Student: A tryptophan sits on a strand within this site on the Streptomyces SsgA family sporulation/cell division regulator, and our binder is a nanobody.

Target: MDVAEVACETILRLVVPDAPPLPVPAEFRYRTTDPYAVEAIFHTGQSEHPTWVLGREIITAGMRTHAGAGDVKVWPSMSSGTKTICISLSSPEGTALLEAPRAALQSFLRRTNQLIPPGTENEHINLDVDKVFGLNTACTEEEQPQAKTEQ

Starting binder: QVQLVESGGGLVQPGGSLRLSCAASGSISSLNVMGWYRQAPGKQRELVAHITRRGRARYADSVKGRFTISRDNAKNTVYLQMNSLKPEDTAVYYCNEGIGLFSPDSGGGFTNPLSWGQGTQVTVSS

This is the structural model for those sequences.
Amino acid sequence: MDVAEVACETILRLVVPDAPPLPVPAEFRYRTTDPYAVEAIFHTGQSEHPTWVLGREIITAGMRTHAGAGDVKVWPSMSSGTKTICISLSSPEGTALLEAPRAALQSFLRRTNQLIPPGTENEHINLDVDKVFGLNTACTEEEQPQAKTEQ
Amino acid sequence: QVQLVESGGGLVQPGGSLRLSCAASGSISSLNVMGWYRQAPGKQRELVAHITRRGRARYADSVKGRFTISRDNAKNTVYLQMNSLKPEDTAVYYCNEGIGLFSPDSGGGFTNPLSWGQGTQVTVSS
């Protein structure tokens, strides 16, 4: 299978103390070559674009409840009467809290699930490794009629 | 709500040095990033350098090795030491304050400036 990609561009809202949230253009990207992961790319208006790798499973769980235990945490929320998904990103410089539109993430995840259904991710990784390294599982057995004919 | 007061601009010969200062007052976020932009005649305003509260500095390629940004968190003041100045450094330099969004490997961006100073002119000419 050739490499395929799903991408979603949206505006996240960075929560700022005592001020309106700051809009941050962002892209979520999913590639079949890394089927457990979603890249979040933030377009800050500078030459460098901070990039985070998020577990697809964590984002999916975060659509319904609090998910994540490390540098990335995701949970559902409400902002100004609109359903949002909060994403907490912790780096050595501090922790950023971002609000994503729920509908945008939901649509993105649906598209990634259509491309690689959850629970089938290993089928893409394992197959690629076998092709690269000469197929450890190359079958020398021919398909033959079953010999179970009686007895 | 952050107010910024700039100083240190002026006229200098090529090869010379200047030090810009910018003092901030008001409510400062823990994700605060302070820095400098510049705008030359006929050009877009561009980032020169910014620095996080933890001291991580980022520079435009055109000034790396010549400019040094630093900050004193106790005074909420940011400094830009400009050495080996060239005529192309001529611009109005603007202090700014904003919020940083950072990657896990410390490659980070300045998301958007929230507050701007009035600008200080730097002119490099013989």

Tutor: Every structure here is predicted, and every binding verdict is computed from those models, not measured. Numbering runs sequentially along each chain rather than by an antibody scheme, and all edits are in the binder.

Student: Imagine p.Phe102Asn and p.Phe110Gln, both in CDR3. How does affinity compare with the start?

Tutor: It is predicted to be far lower. Originally, Phe102 lies against target Glu93 and hydrogen-bonds through its backbone to target Trp52, while Phe110 grazes target Thr44 and Gln46. With both rings replaced by amides, no reliable pose emerges to explain the loss.

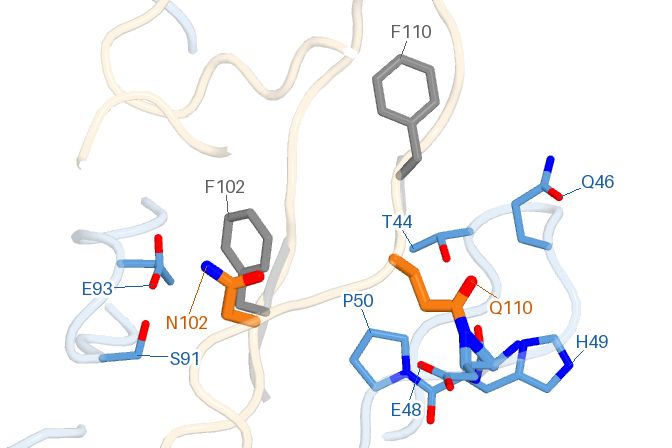
p.Phe102Asn and p.Phe110Gln near target Gln46 and Glu93, with old side chains gray, new ones orange and target residues blue. Each close-up shows one of several predicted models, with close polar atoms joined by dashes; some don't hold up in repeat predictions, and the text doesn't count them.

Student: If we make p.Gly107Thr and p.Gly108Phe in CDR3, do we lose affinity?

Tutor: No, a gain is predicted, making this the best design so far. Thr107 rests against target Glu48, which glycine only brushes. Phe108, like its predecessor, merely skims target Glu48 and Pro50. Threonine's added surface may help, but neither edit is isolated.

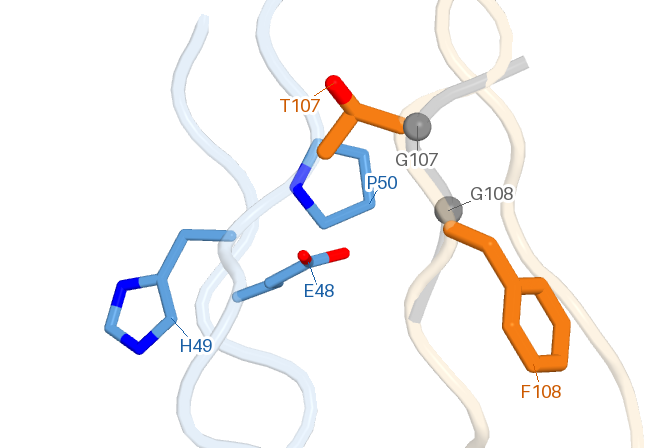
p.Gly107Thr and p.Gly108Phe beside target Glu48, His49 and Pro50.

Student: Do p.Leu31Trp in CDR1 and p.Gly109Leu in CDR3 cost us anything?

Tutor: Yes, much predicted binding is lost. Leu31 fits against target Gly94, Thr95 and Ala96, whereas tryptophan, perhaps too bulky, makes only glancing contacts. Leu109 does settle against target Pro50, which glycine only grazes.

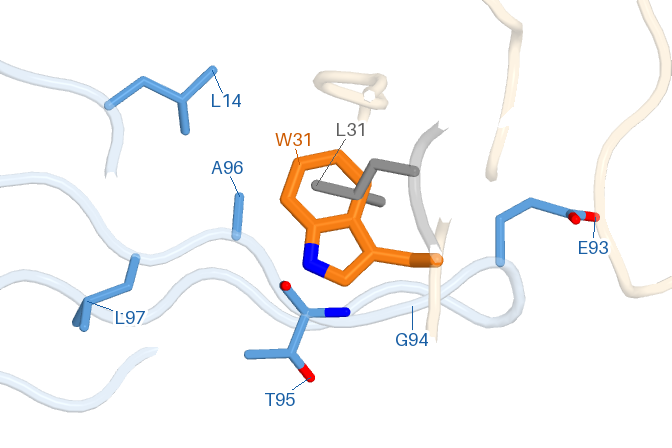
p.Leu31Trp near target Gly94, Thr95 and Ala96.

Student: Does p.Phe110Val strengthen the binder's hold?

Tutor: Yes, modelled binding strengthens, and we keep it. Phe110 presses on target Gln46, while valine only brushes that loop, but binder Thr111 now meets target Leu22. A smaller side chain may let its neighbor settle.

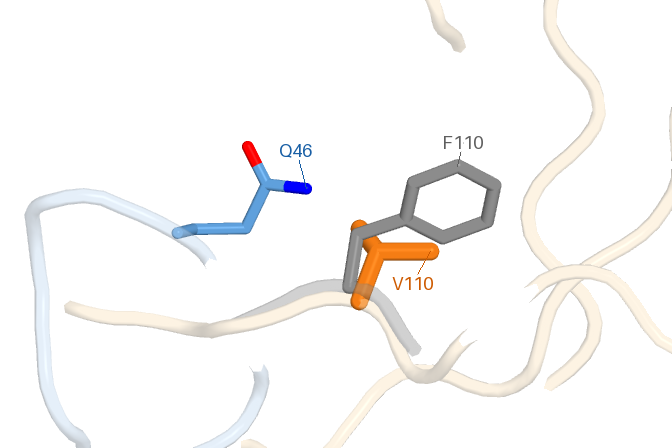
p.Phe110Val beside target Gln46.

Student: I need to at least match the best design so far. Do p.Ser103Leu and p.Leu114Met in CDR3 clear that bar?

Tutor: No, the prediction falls far short. Leu103 keeps serine's contact with target Pro50 and adds target Trp52, but Met114 loses leucine's hydrophobic contact with target Leu22, and the binder shifts.

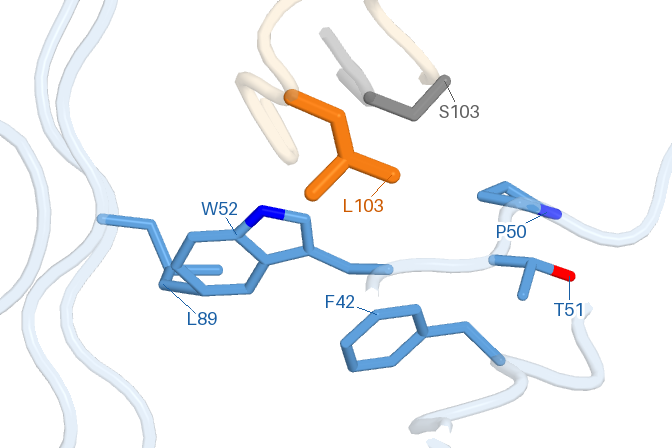
p.Ser103Leu near target Pro50 and Trp52.

Student: Picture p.Ser29Phe in CDR1 with p.Pro104Ser in CDR3. How does affinity compare?

Tutor: Computed affinity is far lower. Phe29 adds target Val16 to serine's contact with target Pro17, but Ser104 loses proline's packing against target Trp52, and the pose moves.

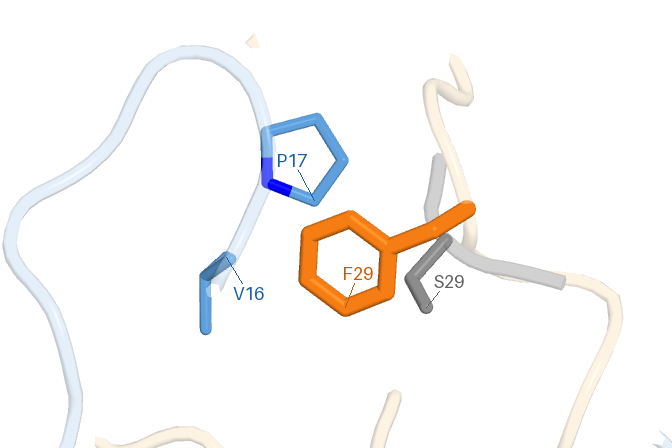
p.Ser29Phe beside target Val16 and Pro17.

Student: With p.Thr107Ser, do we lose affinity?

Tutor: No, predicted affinity holds, though we retain threonine. By now Thr107 only skims target Glu48 and Pro50, and serine still grazes Glu48, so the methyl group seems dispensable.

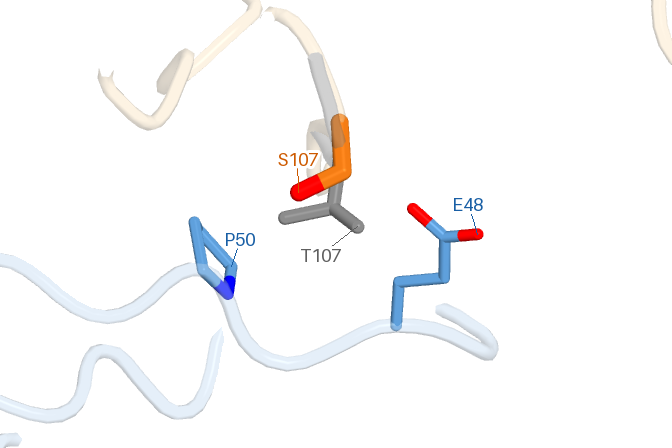
p.Thr107Ser near target Glu48 and Pro50.

Student: Is there a cost to p.Arg58Tyr in CDR2 with p.Ile99Trp in CDR3?

Tutor: Yes, modelled binding drops. Uncharged tyrosine cannot keep arginine's salt bridge to target Glu48. Trp99 retains isoleucine's contacts with target Leu14, Val16 and Leu22 and adds Pro17, but binder Thr111 leaves Leu22, possibly crowded out.

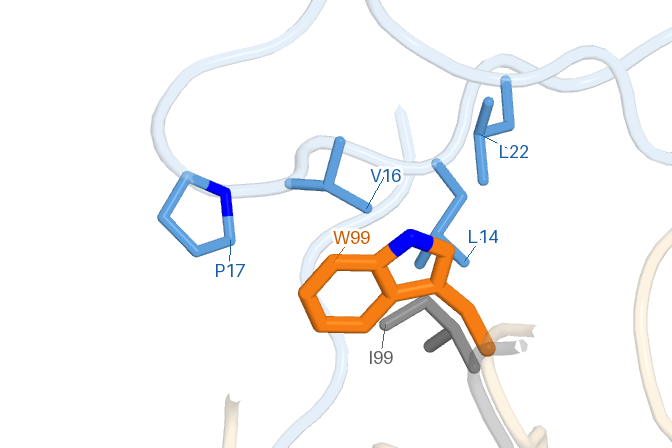
p.Ile99Trp among target Leu14, Val16, Pro17 and Leu22.

Student: Does p.Thr52Pro in CDR2 tighten the hold?

Tutor: No, predicted binding stays roughly level, so threonine remains. It only brushes target Glu93, and proline finds no stable partner. Binder Arg58 also loses its salt bridge, suggesting that bridge is not essential.

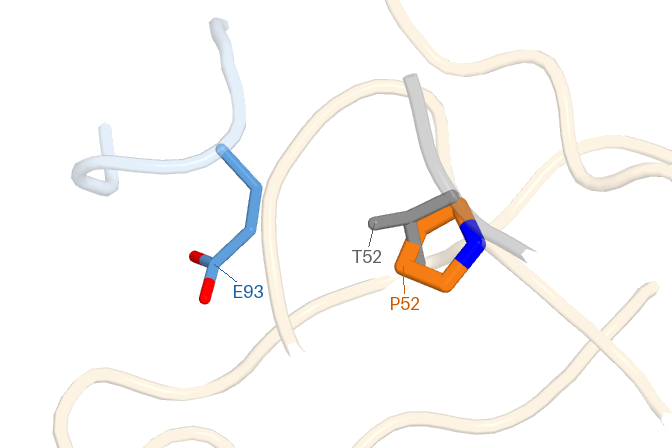
p.Thr52Pro near target Glu93.

Student: Does p.Pro104Val at least match the best design so far?

Tutor: No, it is predicted to fall far short. Valine leaves target Trp52 and scarcely reaches target Asp71. This lone edit suggests that proline matters, probably by laying its ring against the indole while stiffening CDR3.

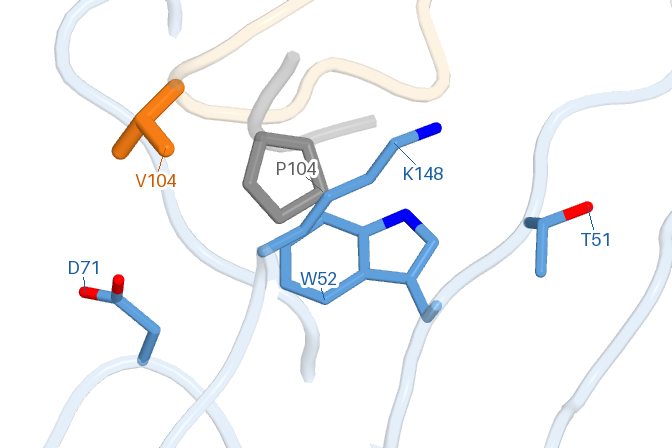
p.Pro104Val near target Trp52 and Asp71.

Student: Imagine p.Arg56Asn in CDR2 with p.Phe102Ile. Where does affinity land?

Tutor: Far lower, by prediction. Asn56 hydrogen-bonds to target Glu93, which arginine only grazes, and Ile102 preserves phenylalanine's contacts. Those contacts don't explain the drop, though elsewhere CDR1 loses packing against target Pro17 and Asp18, and binder Leu101 against target Leu14.

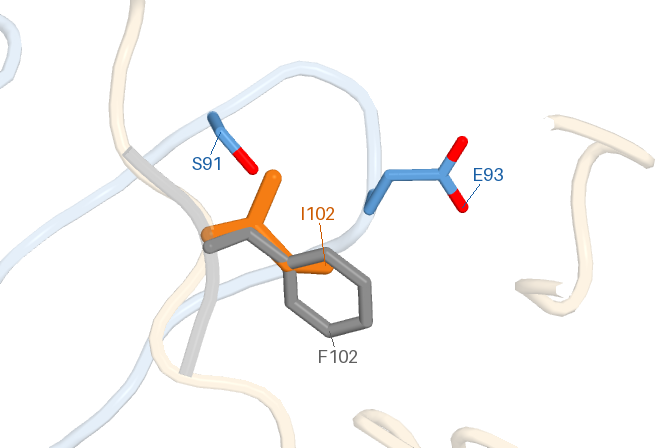
p.Phe102Ile beside target Ser91 and Glu93.

Student: If we make p.Pro104Ala and p.Gly109Ala, do we lose affinity?

Tutor: Yes, expected affinity falls. Ala104 still meets target Trp52, and Ala109 sits more snugly than glycine against target Thr44 and Pro50. The contacts offer no explanation, but altered loop flexibility might.

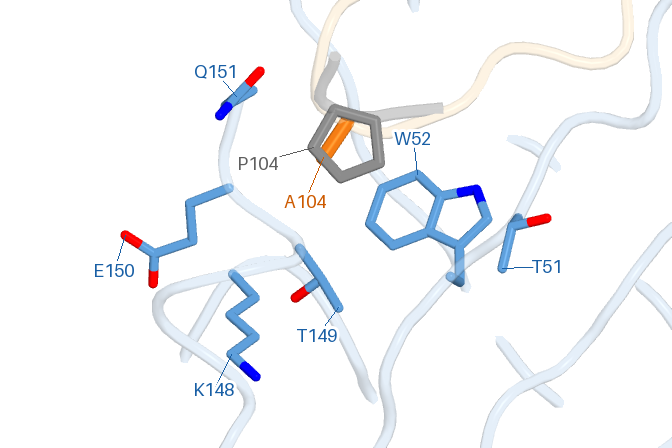
p.Pro104Ala near target Thr51 and Trp52.

Student: Do p.Leu31Phe and p.Ser103Ala cost any binding?

Tutor: Yes, predicted binding declines. Ala103 keeps serine's contact with target Pro50, but Phe31 holds target Thr95 while losing Gly94 and Ala96. A flat ring may fit that strand less well than leucine.

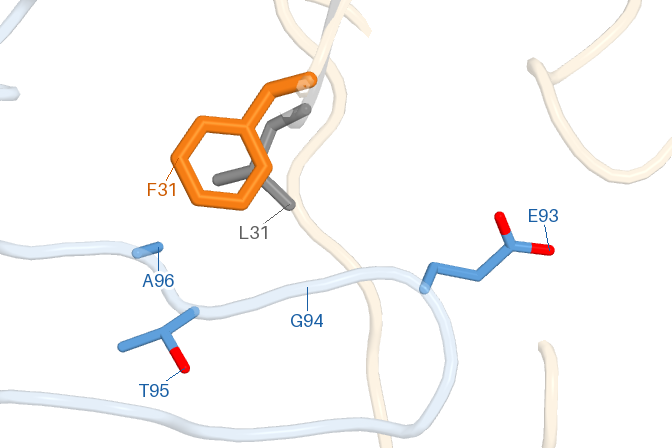
p.Leu31Phe beside target Gly94, Thr95 and Ala96.

Student: Do p.Arg54Gly in CDR2 and p.Thr111Trp in CDR3 strengthen binding?

Tutor: No, modelled binding is far weaker. Glycine gives up arginine's hydrogen bond to the backbone of target Pro92 and most of its contact with target Glu93. Position 111 trades target Leu22 for Val24 and Thr44. Either edit could be responsible.

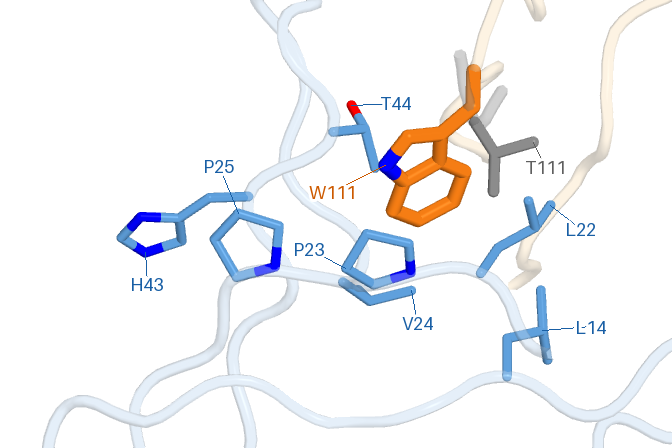
p.Thr111Trp near target Leu22, Val24 and Thr44.

Student: Do p.Thr52Asn and p.Ser103Asn meet the bar of the best design so far?

Tutor: No, the prediction misses it widely. Beforehand, binder Thr52 skims target Glu93 and Ser103 rests on target Pro50. Afterward, the binder's placement is too uncertain to interpret.

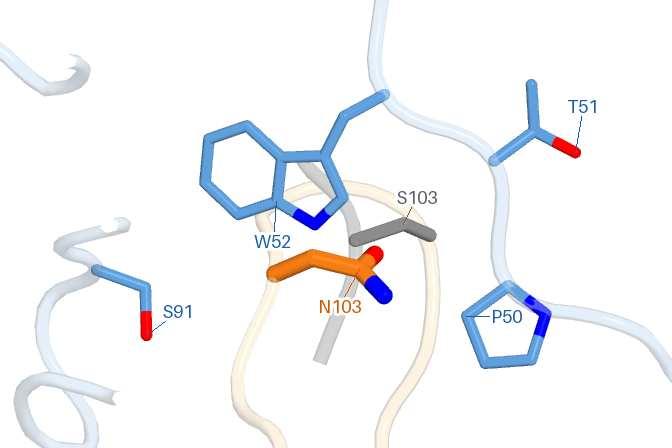
p.Ser103Asn near target Pro50 and Trp52.

Student: Suppose we make p.Leu31Gly and p.Gly109Phe. How does affinity compare?

Tutor: Computed affinity is lower. Phe109 gains a backbone hydrogen bond to target Gln46, but Gly31 has no side chain to cover target Gly94, Thr95 and Ala96. Binder Leu101 also leaves target Leu14 and Val24.

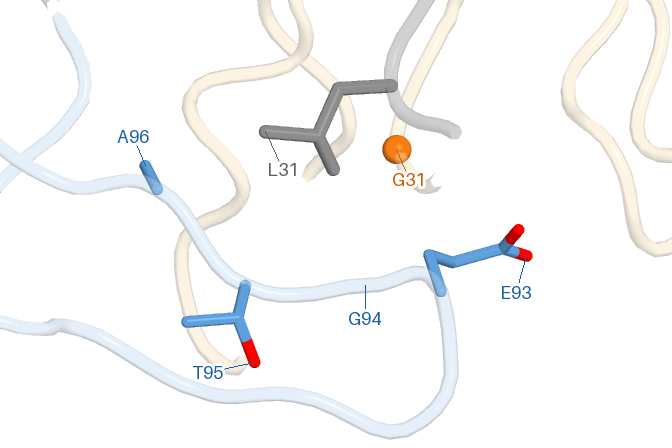
p.Leu31Gly near target Glu93 through Ala96.

Student: With p.Thr111Val and p.Asn112Gly in CDR3, do we lose affinity?

Tutor: No, predicted affinity rises, and both edits stay. Valine replaces threonine's hydroxyl with a methyl, extending contact from target Leu22 to the equally nonpolar Leu14 and Val24. Gly112 grazes Leu22, where asparagine has no consistent contact, and binder Val110 gains a backbone hydrogen bond to target Gln46. Hydrophobic fit and glycine's flexibility may both contribute.

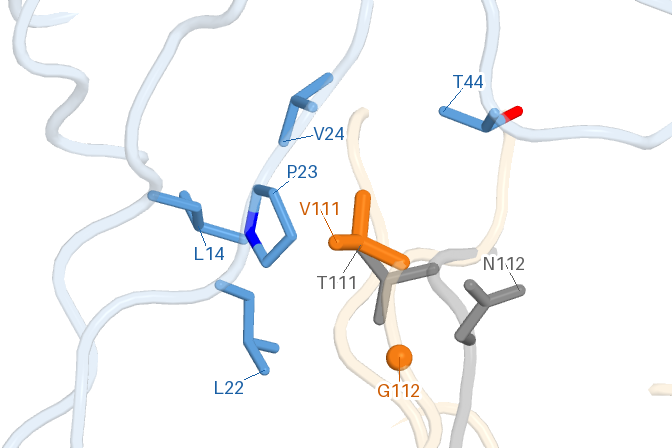
p.Thr111Val and p.Asn112Gly near target Leu14, Leu22 and Val24.

Student: Does p.Arg54Leu cost us anything?

Tutor: No, modelled binding holds, though arginine stays. Leucine loses the hydrogen bond to target Pro92 but still lies against target Glu93, so packing may matter more here than that bond or the charge.

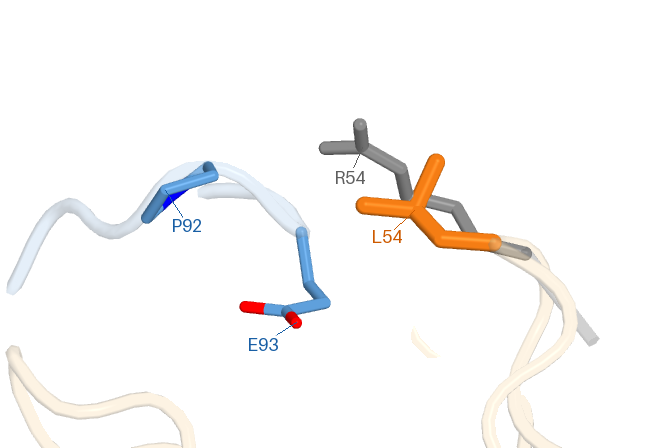
p.Arg54Leu beside target Pro92 and Glu93.

Student: Which design is best overall?

Tutor: The one carrying p.Gly107Thr, p.Gly108Phe, p.Phe110Val, p.Thr111Val and p.Asn112Gly. It is predicted to bind far better than the start, with a confidently modelled interface.

Final binder: QVQLVESGGGLVQPGGSLRLSCAASGSISSLNVMGWYRQAPGKQRELVAHITRRGRARYADSVKGRFTISRDNAKNTVYLQMNSLKPEDTAVYYCNEGIGLFSPDSTFGVVGPLSWGQGTQVTVSS

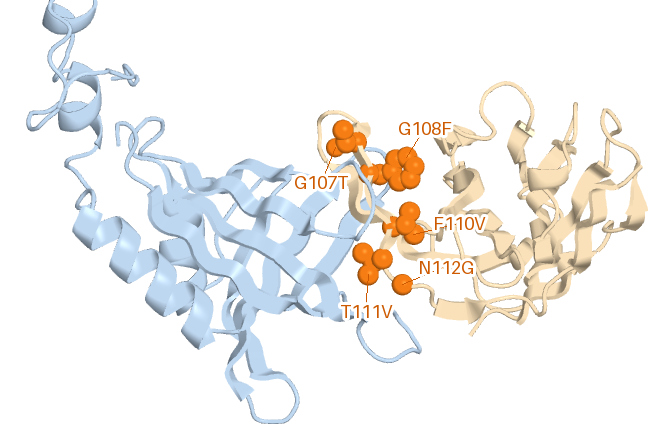
The final complex, with the target pale blue, the binder pale orange and side chains that differ from the start as orange spheres.

Student: What does this target want from a binder?

Tutor: The predictions favor aliphatic side chains, binder Ile99, Leu101, Val111 and Leu114, over the hydrophobic patch of target Leu14, Val16, Leu22, Val24 and Phe42. At target Trp52, they favor binder Pro104's ring and Phe102's backbone hydrogen bond, with a small Ser103 against target Pro50. Leucine at binder position 31 suits target Gly94 and Ala96, and valine outperforms phenylalanine at 110, beside target Gln46. Binder position 54 seems to need only enough side chain to meet target Glu93, while Arg58's salt bridge looks optional.

The predictions argue against replacing binder Pro104. They also disfavor aromatics or glycine at 31, tryptophan at 99 or 111, and changes at 102, 103 or 114, though those warnings rest on paired edits.